The target is a DUF1508 domain-containing protein from Pseudomonadota.

Target sequence: MPATFELKTNDDNQYLFNFLNSKGELILMSSEYDNREDAVQAIKEVRTGSLMSNQIAAGKVPEGDMFFVIKDTTGSIIVKSVLYNSAMVFDNALHTVKDNACVAEIVDLTA

Starting antibody Fv, with each chain numbered sequentially: VH: QVQLQQPGTDLVKPGASVKLSCKASGYTITKYGTHWVKQRPGQGLEWIGNIELKLDIRNQNEKFKNKATLTVDKSSSTAYMHLSSLTSEDSAVYYCAIDKYFALYWGQGTTLTVSS VL: DIVMTQSQKFMSTSVGDRVSVTCKASQNVYDNVAWYQQKPGQSPKALIYSASNRASGVPDRFTGSGSGTDFTLTISDVQSEDLTEYFCEQNKVFLYTFGGGTKLEIK

Predicted starting complex, target first:
Amino acid sequence: MPATFELKTNDDNQYLFNFLNSKGELILMSSEYDNREDAVQAIKEVRTGSLMSNQIAAGKVPEGDMFFVIKDTTGSIIVKSVLYNSAMVFDNALHTVKDNACVAEIVDLTA
Amino acid sequence: QVQLQQPGTDLVKPGASVKLSCKASGYTITKYGTHWVKQRPGQGLEWIGNIELKLDIRNQNEKFKNKATLTVDKSSSTAYMHLSSLTSEDSAVYYCAIDKYFALYWGQGTTLTVSS
Amino acid sequence: DIVMTQSQKFMSTSVGDRVSVTCKASQNVYDNVAWYQQKPGQSPKALIYSASNRASGVPDRFTGSGSGTDFTLTISDVQSEDLTEYFCEQNKVFLYTFGGGTKLEIK
Repeated sequence: MPATFELKTNDDNQYLFNFLNSKGELILMSSEYDNREDAVQAIKEVRTGSLMSNQIAAGKVPEGDMFFVIKDTTGSIIVKSVLYNSAMVFDNALHTVKDNACVAEIVDLTA
Repeated sequence: QVQLQQPGTDLVKPGASVKLSCKASGYTITKYGTHWVKQRPGQGLEWIGNIELKLDIRNQNEKFKNKATLTVDKSSSTAYMHLSSLTSEDSAVYYCAIDKYFALYWGQGTTLTVSS
Repeated sequence: DIVMTQSQKFMSTSVGDRVSVTCKASQNVYDNVAWYQQKPGQSPKALIYSASNRASGVPDRFTGSGSGTDFTLTISDVQSEDLTEYFCEQNKVFLYTFGGGTKLEIK
């Protein structure tokens, strides 16, 4: 199973998406969008941003766990990764996004 | 037009706390992260931390984890930094800045003086 | 932490000269470097983002170059208002860090 973007709605009829690796594990989470078109546009920006090293930034929460984000061309953050407590797992997740997000298909789970 | 408004000065006693404000106008405060930076006289710039509410992003320099607490009040478009247990080492200019277009865009700074 | 080093704290120059301010990162930051100008009593002003792009309203005499670990801010045709302090910054990792600053002074 290839890596995918899952497009969903929440209980308030807002759109959001997740990026999953080939094992179905969650890597990236979006914020919420009022319409489907904005969420799909944000997925396109994640695809292109994943190829641009200067649009990817790393961080660490106070507890020490690591995460990364992808920015759009204005520097606004579009997605945040889950937390990782291992540098190796963090690096593998980042590698997966850089290699696969640009070609990942959208699985539309919206009703 | 994007603007960050900070009070110009604040004078406080050692051992007290202070809450520094940074009022944003000309943009939605949740679109970009708000950063805080310390500058002591004749010294360089020291990044304190950032807060971005849309994706619940919070980062803080370990040096300041027991000193500074960052918050944002969305309804007033104001970011805050609370500094506790003040000493003379905390006397500095404190800037807020927004992180956009891959650089920081700065408020005018608050000069904090901690003196008996 | 990524250490940003500006090896020269002071540099002497004259109006009309060409001067280069250097900045070295302790690890690869790609092009995630910004440059700031700070005049006395003022807040820093963004000059360069992403190592080589001018921020809006910045004169053409300011150019940025470099990638990876070595970065340069070059000021051609130095003006009197340019005789102030310059800081580099990495924004690749959220503990953003600044260089120690380089102050340009009249020769």

All structures and binding outcomes here are computed predictions, not laboratory measurements.

## Round 1

Q: What does light-chain D31->L do in CDR-L1?

A: Predicted affinity holds about level. The aspartate rests against target N54, whereas leucine only grazes target S53, and light-chain S50 picks up contact with N54. The acidic group appears dispensable here. The starting design remains the parent sequence.

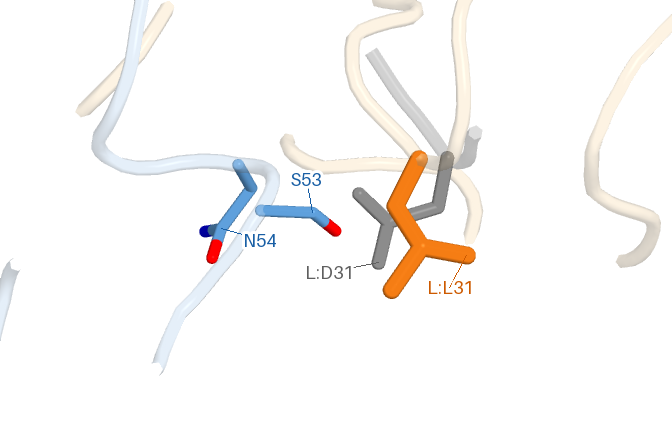
Light-chain D31->L near target S53 and N54, with the old side chain in gray, the new one in orange and target residues in blue. Here and below, any dashes link polar atoms that lie close in one sampled model; the discussion ignores those that don't recur across predictions.

## Round 2

Q: Next door, what follows from light-chain N32->L?

A: Computed binding hardly moves. Leucine keeps asparagine's contact with target N54 but cannot hydrogen-bond to its backbone. Light-chain D31 gains a bond to N54, which may compensate. The change is not kept.

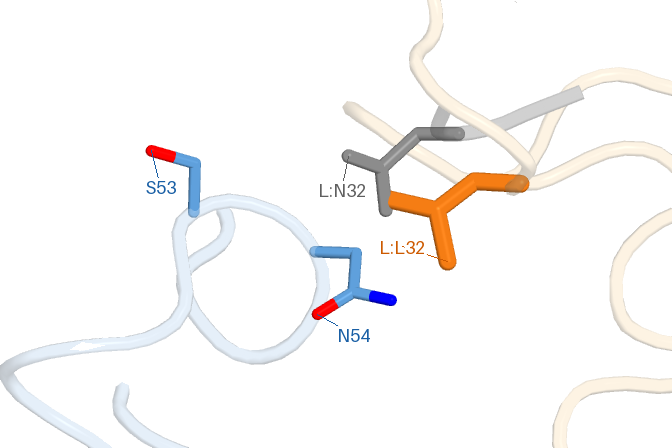
Light-chain N32->L near target S53 and N54.

## Round 3

Q: How does heavy-chain F102->H fare in CDR-H3?

A: Predicted affinity falls. Phenylalanine lies against target Q55, K71 and G75. Histidine keeps Q55 and hydrogen-bonds to the target's N54 backbone, but loses K71 and G75, while light-chain N32 loses its own bond to that backbone. The smaller, more polar ring probably covers this surface less well. Phenylalanine stays.

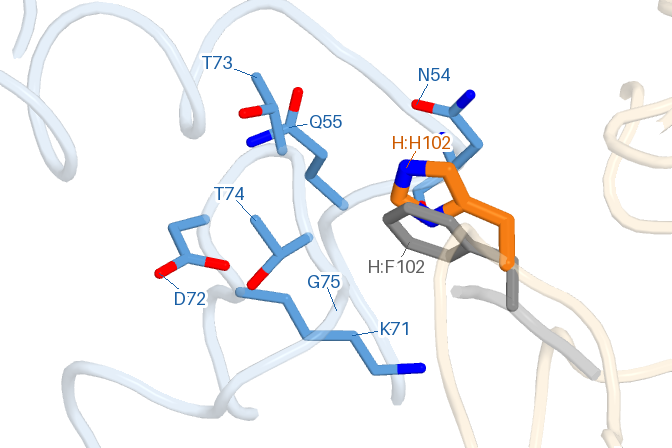
Heavy-chain F102->H with target N54, Q55 and K71 through G75.

## Round 4

Q: What comes of reversing a CDR-H3 charge with heavy-chain K100->D?

A: Computed binding goes down sharply. Lysine only brushes target T74, yet with aspartate no reliable bound arrangement emerges. The contacts do not explain so large an effect. One possibility is that a second acid beside heavy-chain D99, which forms a salt bridge with target K71, unsettles the loop. Lysine is retained.

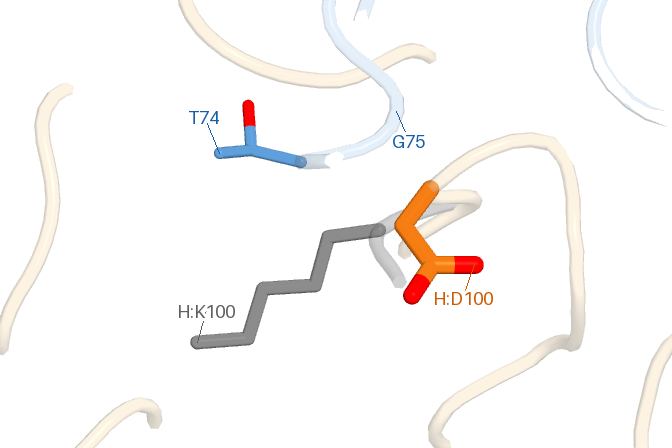
Heavy-chain K100->D near target T74 and G75.

## Round 5

Q: What is the effect of light-chain V93->L in CDR-L3?

A: There is no clear shift in predicted affinity. The longer leucine settles against target A58, which valine scarcely reaches, but heavy-chain K31 and Y32 lose their contacts with target S76. The extra nonpolar contact brings no evident net benefit, and the parent sequence stands.

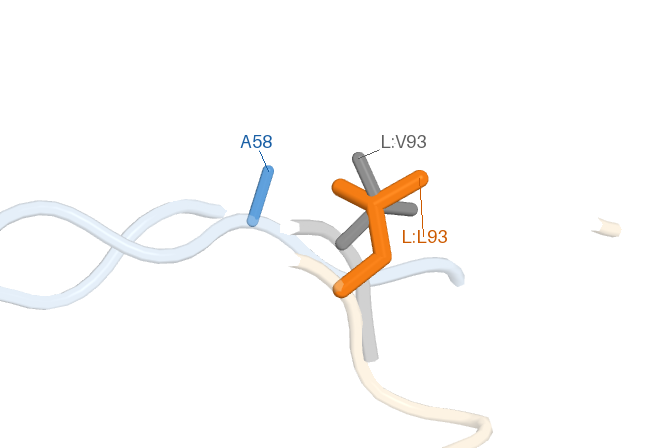
Light-chain V93->L beside target A58.

## Round 6

Q: One position along, what does light-chain F94->I do?

A: Predicted affinity rises. Phenylalanine touches target G59 and F67, while isoleucine lies along target A57, A58 and G59. Both make a backbone-to-backbone hydrogen bond with A58. Beta-branched residues favor an extended backbone, so isoleucine may suit this pairing with a target strand while fitting closely against its small side chains. The change enters the parent sequence.

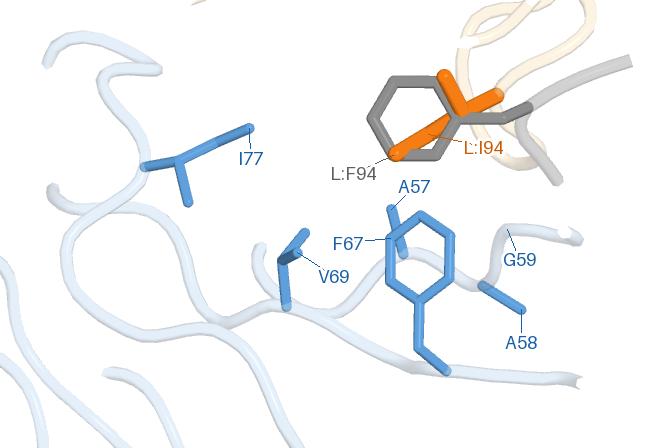
Light-chain F94->I with target A57, A58, G59 and F67.

## Round 7

Q: With light-chain I94 in place, what does heavy-chain F102->H do?

A: Computed binding again goes down. In this parent sequence, phenylalanine's only steady contact is with target G75. Histidine gives that up to lie against target N54 and Q55, bonding to the N54 backbone as light-chain N32 once more loses its bond there. The repeated pattern suggests that histidine displaces an existing interaction. It is not adopted.

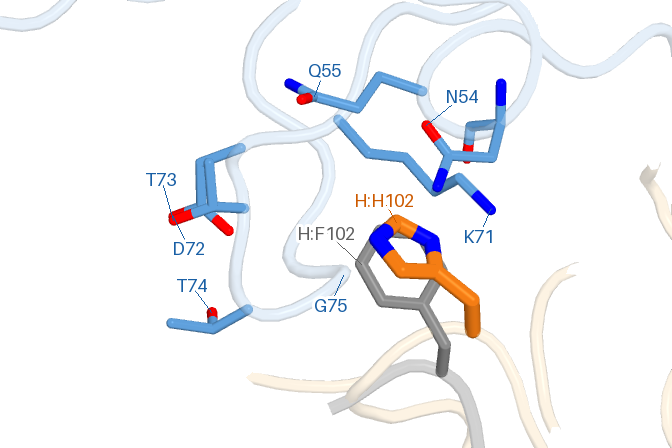
Heavy-chain F102->H with target N54, Q55 and K71 through G75.

## Round 8

Q: What happens with light-chain Y30->E in CDR-L1?

A: Computed binding goes up. Tyrosine and glutamate both rest against target S53, so the direct contact does not explain the gain. Elsewhere, heavy-chain K31 and Y32 gain hydrogen bonds to target S76 and T74, while light-chain D31 and N32 lose theirs to target N54. Attraction to nearby target K98 may help, although no salt bridge is seen at this stage. Glutamate is carried forward.

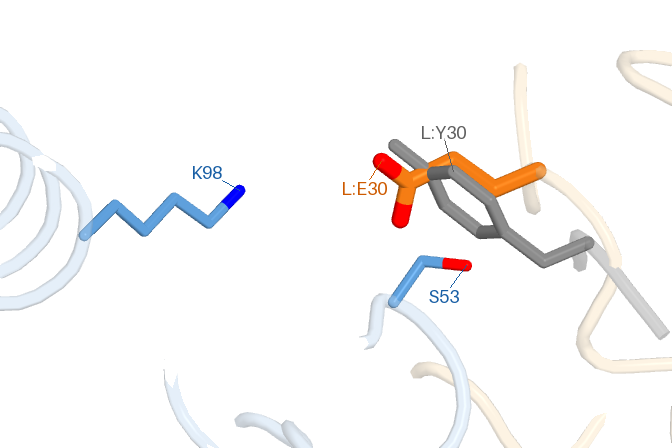
Light-chain Y30->E near target S53 and K98.

## Round 9

Q: How does CDR-H3 respond to heavy-chain Y101->N?

A: Predicted affinity is essentially unchanged. Asparagine loses tyrosine's packing against target T74 but preserves the backbone-to-backbone hydrogen bond with it. That bond needs no particular side chain, which may explain the tolerance. The parent sequence keeps tyrosine.

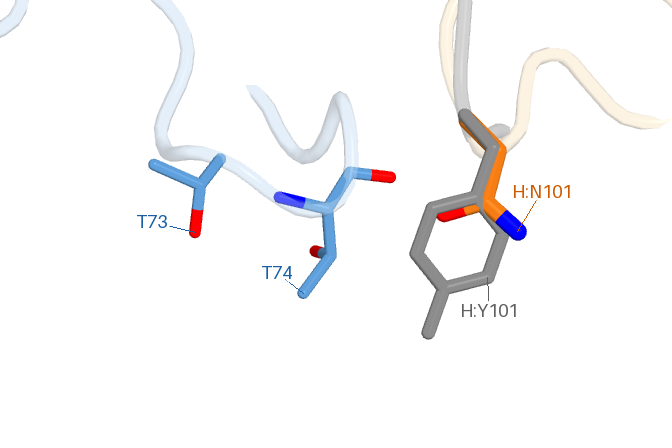
Heavy-chain Y101->N beside target T73 and T74.

## Round 10

Q: What does swapping an acid for its amide, light-chain D31->N, do?

A: Computed binding stays about where it was. Aspartate now hydrogen-bonds to target S53, and asparagine does the same. Together with the leucine in round 1, this suggests that the position needs no negative charge. The change is set aside.

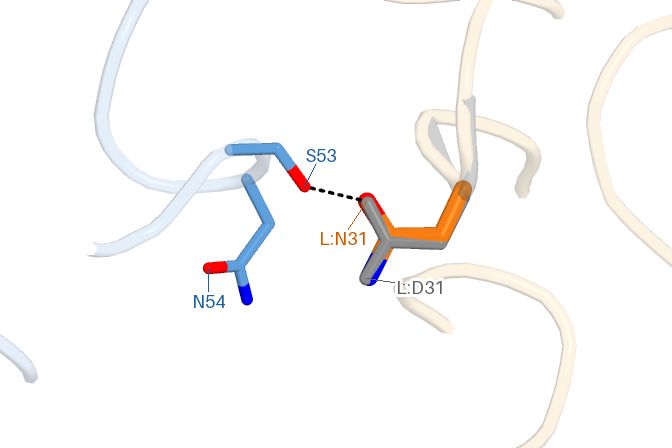
Light-chain D31->N near target S53 and N54.

## Round 11

Q: What is the result of heavy-chain F102->L?

A: Predicted affinity falls steeply. Phenylalanine now spans target N54, Q55, K71, T73 and G75, and leucine reaches only N54. Heavy-chain Y32 also loses its hydrogen bond to target T74. Hydrophobicity alone seems insufficient, since leucine lacks the broad ring that bridges the target's helix and the loop after K71. Phenylalanine remains.

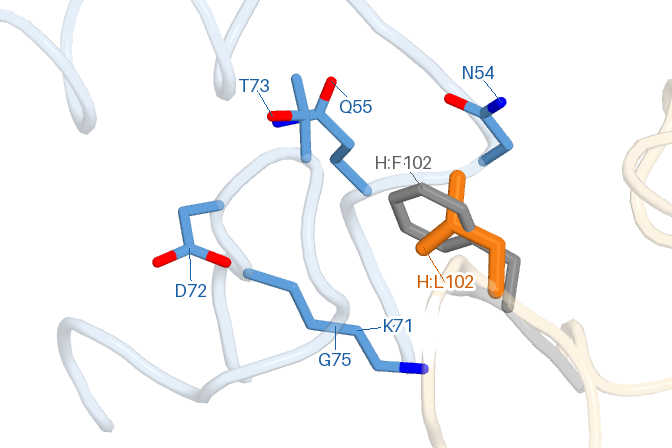
Heavy-chain F102->L with target N54, Q55, K71, T73 and G75.

## Round 12

Q: And what of heavy-chain F102->I?

A: Here too, computed binding goes down by a wide margin. Isoleucine touches only target N54, and the bond from heavy-chain Y32 to target T74 again disappears. Moving the branch point evidently does not restore the ring's reach. The parent sequence is unaltered.

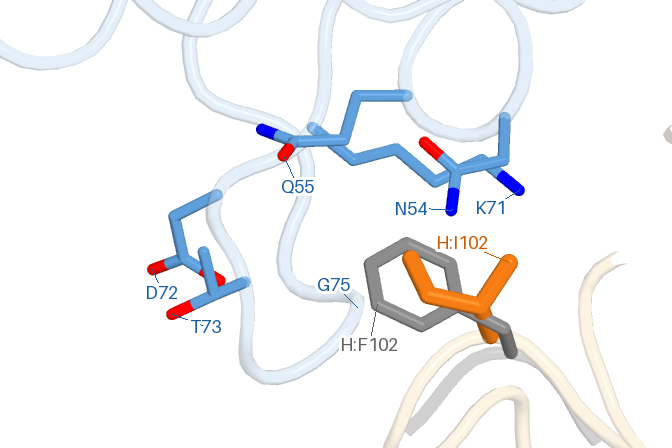
Heavy-chain F102->I with target N54, Q55, K71, T73 and G75.

## Round 13

Q: What does heavy-chain R58->A do in CDR-H2?

A: It leaves predicted affinity much the same. Arginine only skims target K60 and P62, and alanine makes no lasting contact. Neighboring heavy-chain I57 loses touch with target F67 at no clear cost. The arginine appears peripheral, and the change is not kept.

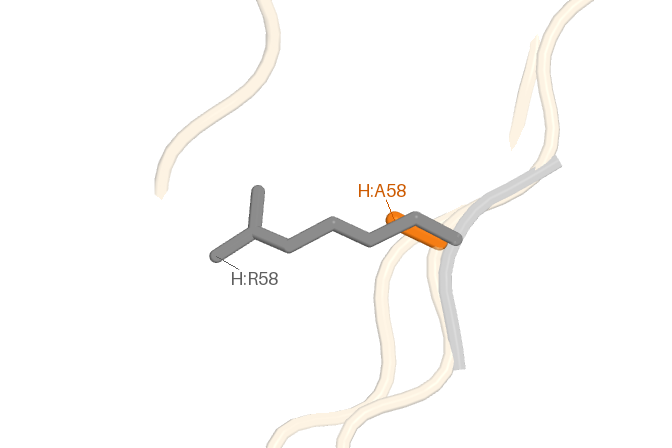
Heavy-chain R58->A, with no target residue close enough to be drawn.

## Round 14

Q: Also in CDR-H2, how does heavy-chain L55->I fare?

A: Computed binding shows no real difference. Leucine lies against target S30, S31, I77, I78 and V79, and its backbone hydrogen-bonds to target K80. Isoleucine keeps that bond and most of the packing, trading I78 for K80. The two equally sized side chains seem to cover the patch comparably. Leucine stays for the next round.

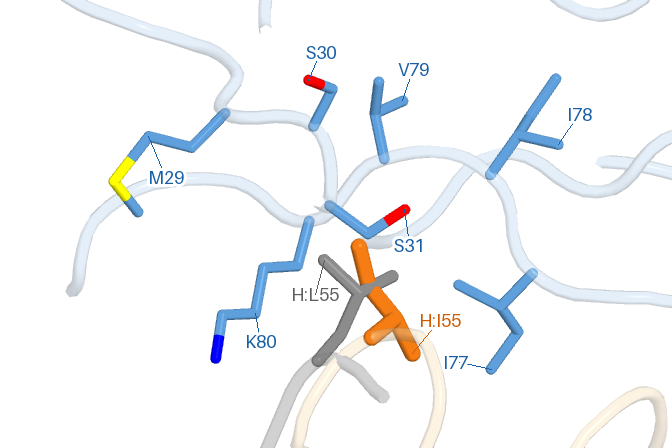
Heavy-chain L55->I with target S30, S31 and I77 through K80.

## Round 15

Q: What follows from heavy-chain L55->F?

A: Predicted affinity rises. Phenylalanine keeps all of leucine's packing partners and adds target K80, although the hydrogen bonds from the heavy-chain backbone at 55 and 56 to K80 are lost. The larger ring plausibly buries more of this partly hydrophobic patch than either aliphatic residue. Across the interface, light-chain E30 now forms a salt bridge with target K98, which may also contribute. The change joins the parent sequence.

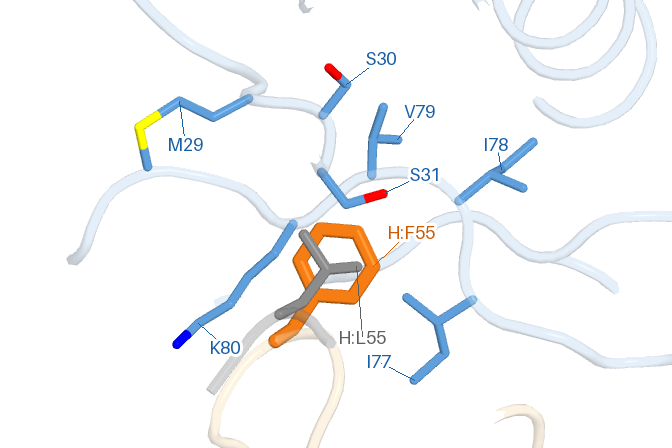
Heavy-chain L55->F with target S30, S31 and I77 through K80.

## Round 16

Q: What does heavy-chain F102->N do in this parent sequence?

A: Computed binding goes down a long way. Asparagine hydrogen-bonds to target K71 and the target's N54 backbone, but of phenylalanine's packing partners it retains only N54. Heavy-chain Y32 loses its bond to target T74, and light-chain N32 its bond to the target's S53 backbone. The new polar contacts apparently cannot replace the ring's coverage, so phenylalanine is kept.

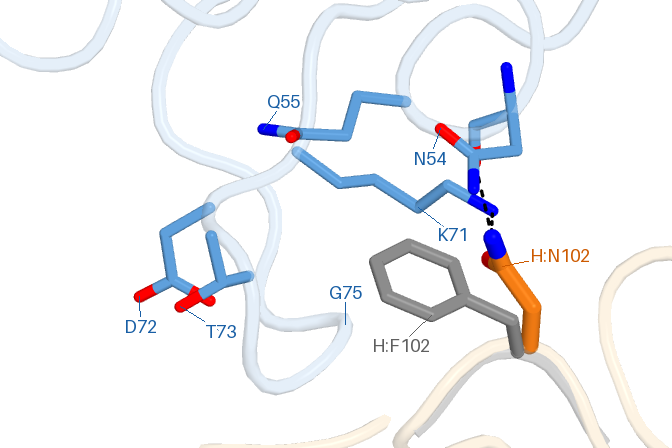
Heavy-chain F102->N with target N54, Q55, K71, T73 and G75.

## The resulting design

The best design is that of round 15, carrying light-chain F94->I + light-chain Y30->E + heavy-chain L55->F. Its predicted affinity is far above the starting design's, and its interface is modelled with confidence.

Final sequence: VH: QVQLQQPGTDLVKPGASVKLSCKASGYTITKYGTHWVKQRPGQGLEWIGNIELKFDIRNQNEKFKNKATLTVDKSSSTAYMHLSSLTSEDSAVYYCAIDKYFALYWGQGTTLTVSS VL: DIVMTQSQKFMSTSVGDRVSVTCKASQNVEDNVAWYQQKPGQSPKALIYSASNRASGVPDRFTGSGSGTDFTLTISDVQSEDLTEYFCEQNKVILYTFGGGTKLEIK

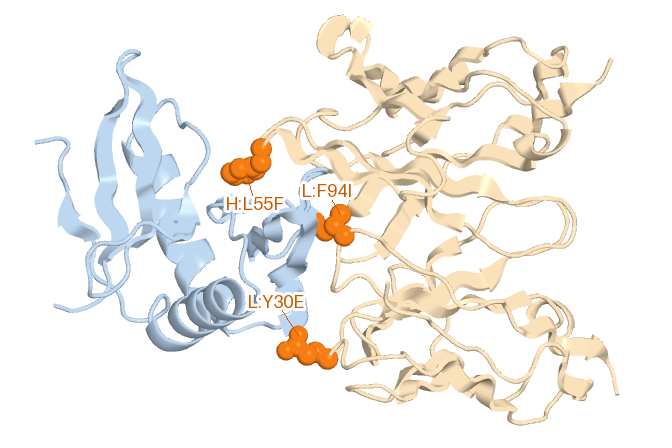
The whole final complex, with the target in pale blue, the binder in pale orange and side chains that differ from the start as orange spheres.

## What this target wants

The predictions favor aromatic rings at two heavy-chain positions. F102 bridges target N54, Q55, K71, T73 and G75, and every replacement tried lowers computed binding, with the aromatic histidine costing least. F55 covers target S30, S31 and I77 through K80, where leucine and isoleucine appear to offer less.

On the light chain, they favor isoleucine over phenylalanine at 94, where it joins K92 in backbone pairing with target A58. They also favor glutamate over tyrosine at 30, beside target S53 and within reach of target K98. Hydrogen bonds from heavy-chain K31, Y32 and Y101 to target T74 and S76 further support the modelled interface.

Light-chain 31, 32 and 93 and heavy-chain 58 and 101 tolerate the changes tried, without a clear predicted gain. The predictions argue against aliphatic or polar replacements for heavy-chain F102, even those that form new hydrogen bonds, and against aspartate in place of heavy-chain K100, despite how little that lysine touches the target.